# Mutating an antibody Fv against RBM26

The target is human RNA-binding protein 26 (RBM26).

Target sequence: TKLELRKVPPELNNISKLNEHFSRFGTLVNLQVAYNGDPEGALIQFATYEEAKKAISSTEAVLNNRFIKVYWHRE

Starting Fv, with heavy (HC) and light (LC) chains each numbered sequentially: VH: QVQLQESGAGLVKPSETLSLTCGVAGGSFSSYYWSWIRQPPGKGLEWIGDIYHSGQQYYNPSLKSRVTISVDTSKSQFSLKLSSVTAADTAVYYCARSPFYSWSDVGWFDYWGQGTLVTVSS VL: DIQMTQSPSILSASVGDRVTITCRASQSIDSWLAWYQQKPGKAPTLVIYDASSLESGVPSRFSGTESGTEFTLTISSLQPDDFATYYCQQFNRYPITFGQGTKLEIK

All structures and binding changes here are computed predictions, not experimental observations.

## Round 1: HC D50E and HC V106T

With HC D50E and HC V106T together, predicted binding is much stronger. HC E50 keeps the salt bridge that aspartate makes with target R66, on a slightly longer side chain. In CDR-H3, HC V106 only grazes target R66 and F67, whereas the similarly sized but polar threonine hydrogen bonds to R66.

HC S98 also gains a hydrogen bond to that arginine, while LC Y94 lets go of it. A better polar setting for target R66 probably explains the gain, though neither mutation can be credited alone. Both enter the parent sequence.

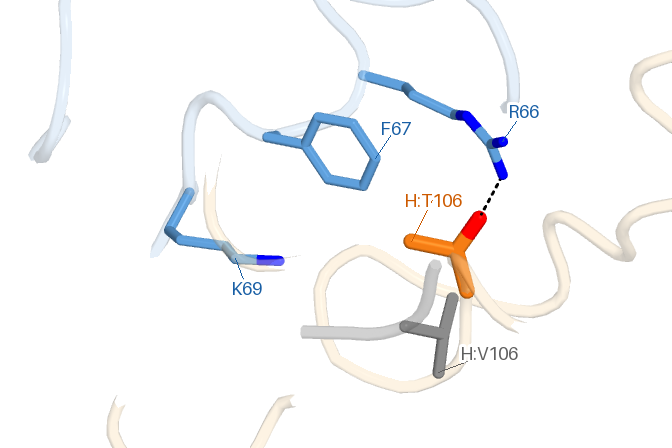
HC V106T beside target R66, F67 and K69, with the old side chain in gray, the new one in orange and target residues in blue. Each close-up shows one of several predicted models, with close polar atoms joined by dashes; the description keeps to bonds found in a majority of the models.

## Round 2: HC Q56K and LC Y94N

The variant carrying HC Q56K and LC Y94N is a far poorer predicted binder. In the parent sequence, HC Q56 rests against target N64 and hydrogen bonds to it, while the LC Y94 ring lies against target N65 and F67.

The variant cannot be placed reliably on the target, so its contacts are unknown. Losing the ring or the glutamine's hydrogen bond could be responsible. Neither mutation is kept.

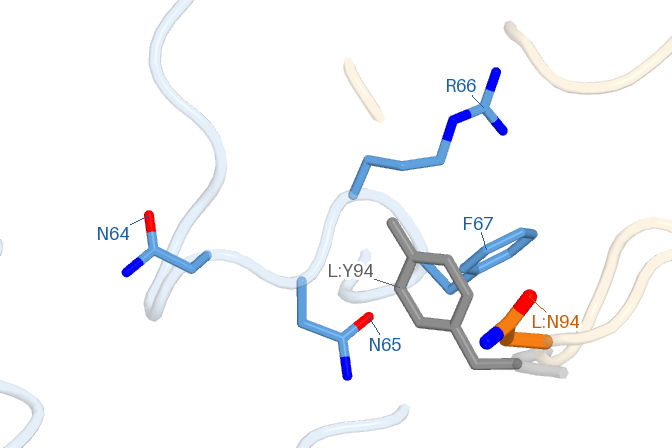
LC Y94N with target N64, N65, R66 and F67.

## Round 3: HC Y33E

HC Y33E is predicted to be neutral. The CDR-H1 tyrosine leans on target R66, and glutamate preserves that contact while adding a salt bridge. HC Y52 trades its hydrogen bond to the target T59 backbone for one to the R66 backbone, and meets target N64 and N65.

Target R66 already pairs with HC E50, so another acid may barely repay the cost of shedding its water. The parent sequence keeps tyrosine.

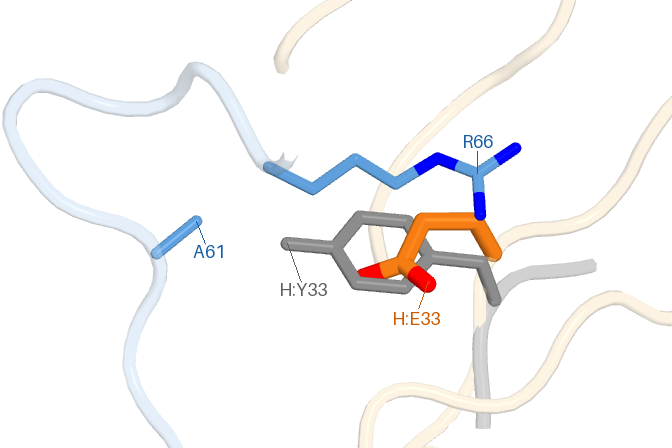
HC Y33E next to target A61 and R66.

## Round 4: LC F91Y and LC N92D

Combining LC F91Y and LC N92D in CDR-L3 is predicted to be beneficial. Either ring at LC 91 sits against target F67. At LC 92, asparagine's hydrogen bonds to target K7 give way to close contact and a salt bridge from aspartate.

LC D30 also forms a salt bridge with target K7, and HC T106 settles against target F67. The acids around the lysine plausibly outweigh the positive LC R93 now close to it, although the mutations are not tested separately here. Both are carried forward.

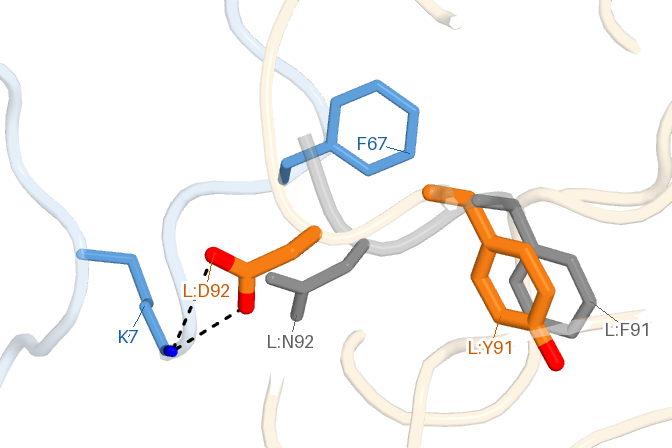
LC N92D and LC F91Y with target K7 and F67.

## Round 5: HC S104F

HC S104F leaves predicted binding about the same. The serine has no stable contact with the target, while phenylalanine reaches target K69 and Y71. HC F100 also gains contact with target T59, E60 and A61, but HC W103 loses its hydrogen bond to the target I56 backbone. These effects may cancel, and the mutation is set aside.

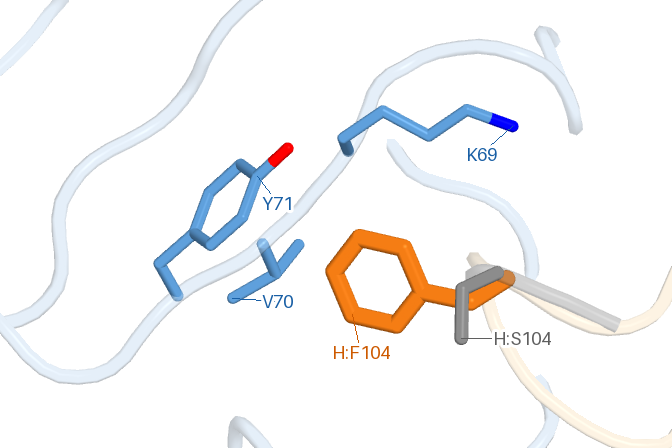
HC S104F alongside target K69, V70 and Y71.

## Round 6: LC I96Y

LC I96Y is predicted to be very harmful. Like isoleucine, tyrosine touches target F67, and it adds a hydrogen bond to target R66, but the antibody shifts on the target.

HC S31 and HC Y52 now press against target T59, and HC Y58 bonds to the target N64 backbone. Meanwhile, HC W103 loses its hydrogen bonds to target I56 and K69 and its contact with V62. The ring seems too large for this site, dislodging part of CDR-H3. Isoleucine stays.

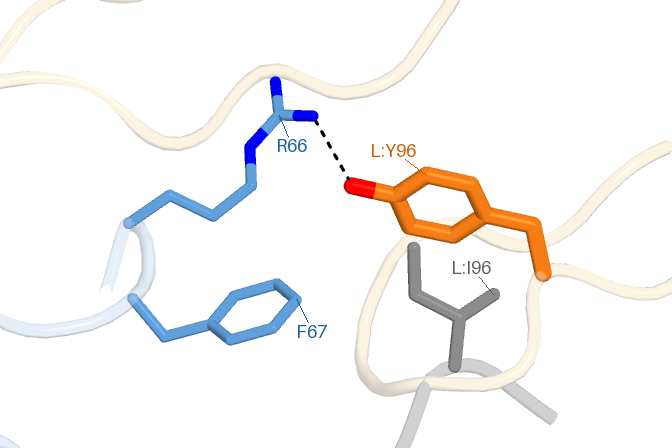
LC I96Y near target R66 and F67.

## Round 7: HC S104R

With HC S104R, predicted binding is essentially unchanged. Unlike serine, arginine reaches target Y71. However, HC W103 no longer rests against target K69, nor HC T106 against target F67, which may offset the new contact. The parent sequence is unchanged.

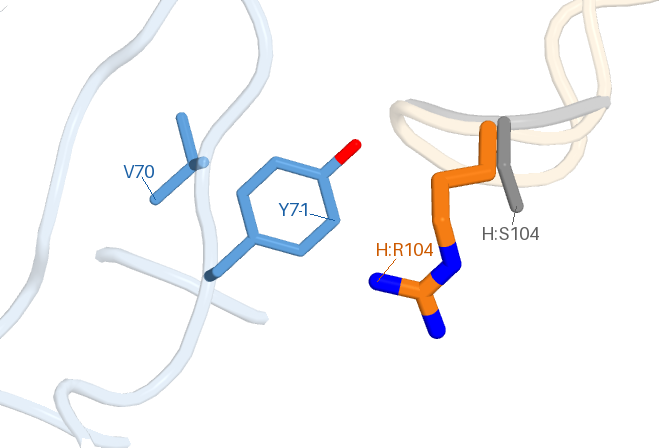
HC S104R with target V70 and Y71.

## Round 8: HC S104T

HC S104T gives a slightly better predicted binder. Threonine touches target Y71 where serine has no lasting partner, while HC W103 loses its packing against target K69.

Phenylalanine and arginine also reach target Y71 without a net benefit, so that contact alone does not explain the result. A compact, branched side chain may simply suit the loop better. Threonine joins the parent sequence.

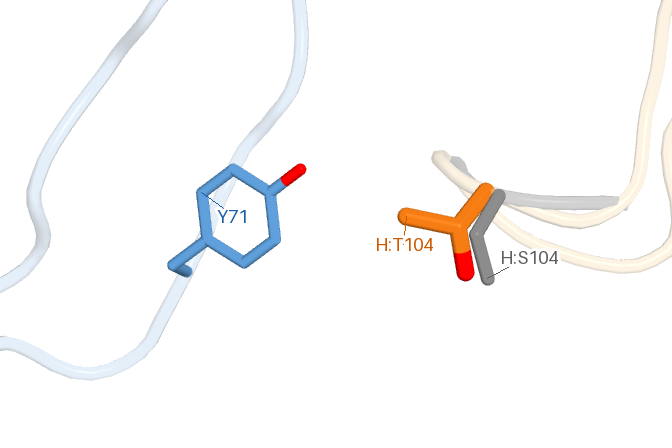
HC S104T beside target Y71.

## Round 9: HC W103H

HC W103H is predicted to be harmless, with no advantage either. Tryptophan lies against target A61, V62 and V70, hydrogen bonds to the target I56 backbone, and uses its own backbone to bond with target K69. Of these, the smaller histidine keeps only V70, and it bonds to the target S58 backbone instead.

HC Q56 gains a hydrogen bond to the target N64 backbone and HC T104 meets target K69, perhaps making up the difference. The mutation is not adopted.

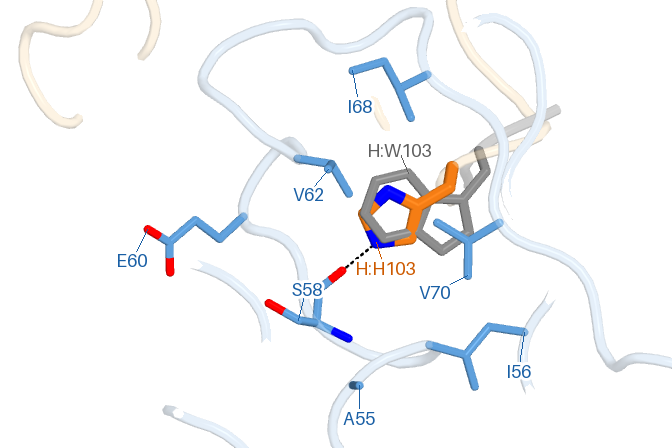
HC W103H among target residues including I56, S58, V62 and V70.

## Round 10: HC W103Q

Predicted binding holds level with HC W103Q. Glutamine replaces tryptophan's hydrogen bonds with others to the backbone of target V62, N65 and I68, and touches target V62, R66 and V70. HC Q56 and HC T104 gain the same contacts as in the previous round, and HC T106 nestles against target R66.

Polar contacts apparently compensate for the missing ring without surpassing it. The parent sequence stays as it is.

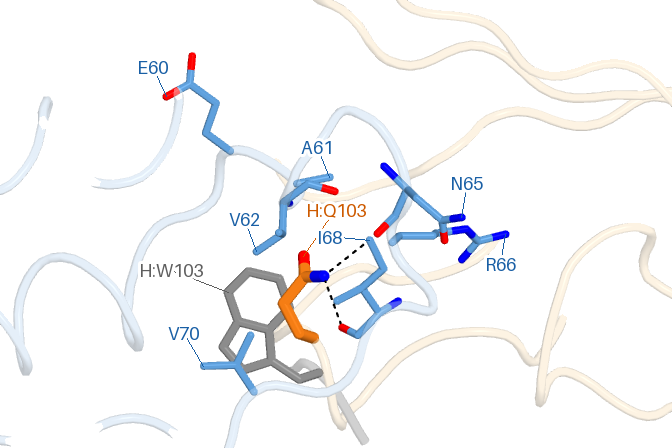
HC W103Q with target residues including V62, N65, R66, I68 and V70.

## Round 11: HC W103Y

Predicted binding is stronger with HC W103Y. Tyrosine retains tryptophan's contacts with target A61, V62 and V70 and also fits against target I56, E60 and K69. A hydrogen bond to the target E60 backbone replaces the one to I56, and the bond from its own backbone to target K69 survives.

Histidine and glutamine also find backbone partners, so tyrosine's likely advantage is doing so while covering more of the patch. It becomes part of the parent sequence.

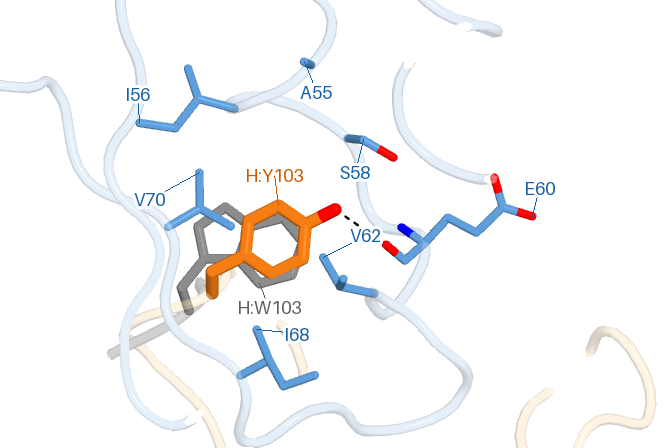
HC W103Y among target residues including I56, E60, V62 and V70.

## Round 12: LC W32M and LC Y91F

Together, LC W32M and LC Y91F make predicted binding slightly weaker. LC W32 lies against target K69, which methionine only brushes. LC 91, back to phenylalanine, still contacts target F67, while HC Y103 loses its backbone hydrogen bond to target K69.

A looser hold on that lysine is the likelier cause, though the missing hydroxyl at LC 91 could contribute. Both mutations are dropped.

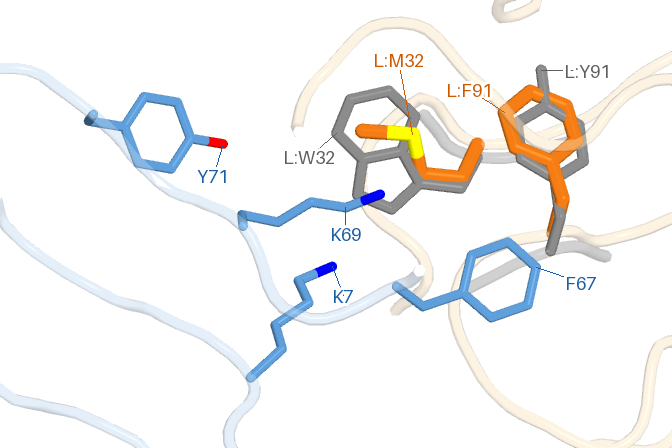
LC W32M and LC Y91F with target K7, F67, K69 and Y71.

## Round 13: HC S98Y and HC G107W

The pair HC S98Y and HC G107W is predicted to be strongly deleterious. At HC 98, serine's hydrogen bond to target R66 is exchanged for tyrosine's packing against R66 and F67. HC G107 skims those same residues, but tryptophan finds no consistent partner.

LC Y94 regains its hold on target R66, yet HC Y52, HC Q57 and HC F100 lose interactions with target T59, N64 and A61, respectively. The added bulk probably distorts the fit of CDR-H3, though either mutation could be mainly responsible. Neither is retained.

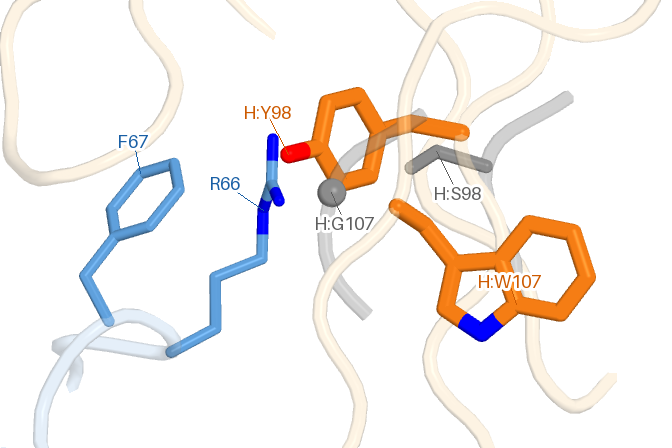
HC S98Y and HC G107W near target R66 and F67.

## Round 14: HC Y52H

HC Y52H is predicted to make little difference. Tyrosine hydrogen bonds to the target T59 backbone, whereas histidine makes no persistent contact. HC Q57 loses its backbone bond to target N64, but HC Y58 now touches that residue and bonds to its backbone. CDR-H2 seems able to swap such contacts at little cost. The parent sequence keeps tyrosine.

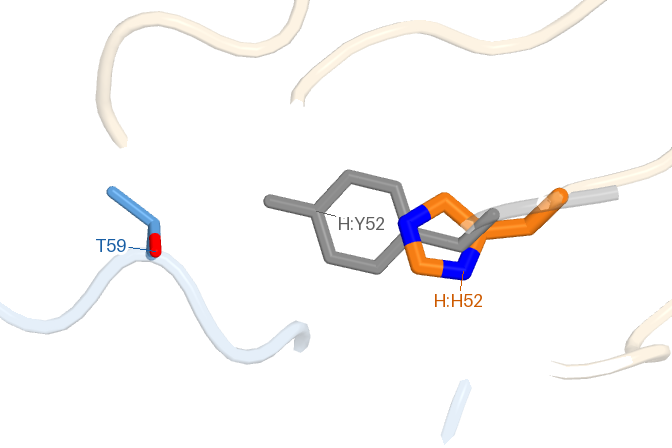
HC Y52H beside target T59.

## The resulting sequence

The top-ranked design is the one from round 11, a far better predicted binder than the starting Fv, with a confidently modelled interface. It carries HC D50E, W103Y, S104T and V106T, plus LC F91Y and N92D.

Final sequence: VH: QVQLQESGAGLVKPSETLSLTCGVAGGSFSSYYWSWIRQPPGKGLEWIGEIYHSGQQYYNPSLKSRVTISVDTSKSQFSLKLSSVTAADTAVYYCARSPFYSYTDTGWFDYWGQGTLVTVSS VL: DIQMTQSPSILSASVGDRVTITCRASQSIDSWLAWYQQKPGKAPTLVIYDASSLESGVPSRFSGTESGTEFTLTISSLQPDDFATYYCQQYDRYPITFGQGTKLEIK

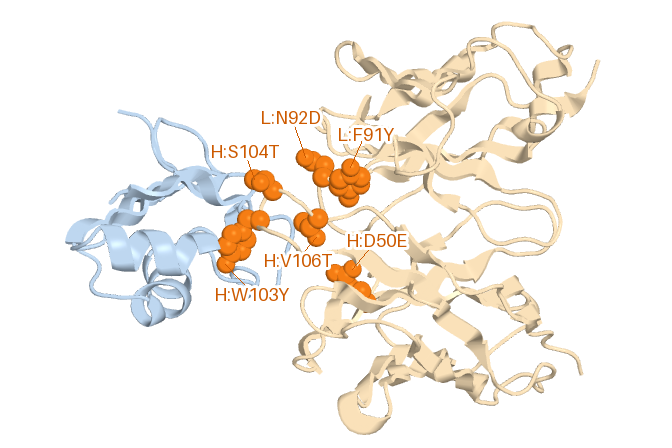
The whole final complex, with the target in pale blue, the binder in pale orange and side chains that differ from the start as orange spheres.

## What RBM26 wants from a binder

The predictions favor acidic and polar partners for target R66 and K7. For R66, that means glutamate at HC 50 with small hydroxyl side chains at HC 98 and HC 106; another acid at HC 33 brings no net gain. For K7, it means aspartates at LC 30 and LC 92.

Elsewhere they favor well-fitted rings and nonpolar surface: LC Y91, Y94 and I96 around target F67, and LC W32 against target K69. Tyrosine is the best residue tried at HC 103, where it spans the target patch around I56, V62 and V70 and bonds to the backbone. Threonine at HC 104 offers a small extra predicted benefit.

They argue against a large ring at LC 96, against enlarging HC 98 and HC 107 together, and against combining lysine at HC 56 with asparagine at LC 94. A new contact is worth weighing against the existing ones it displaces.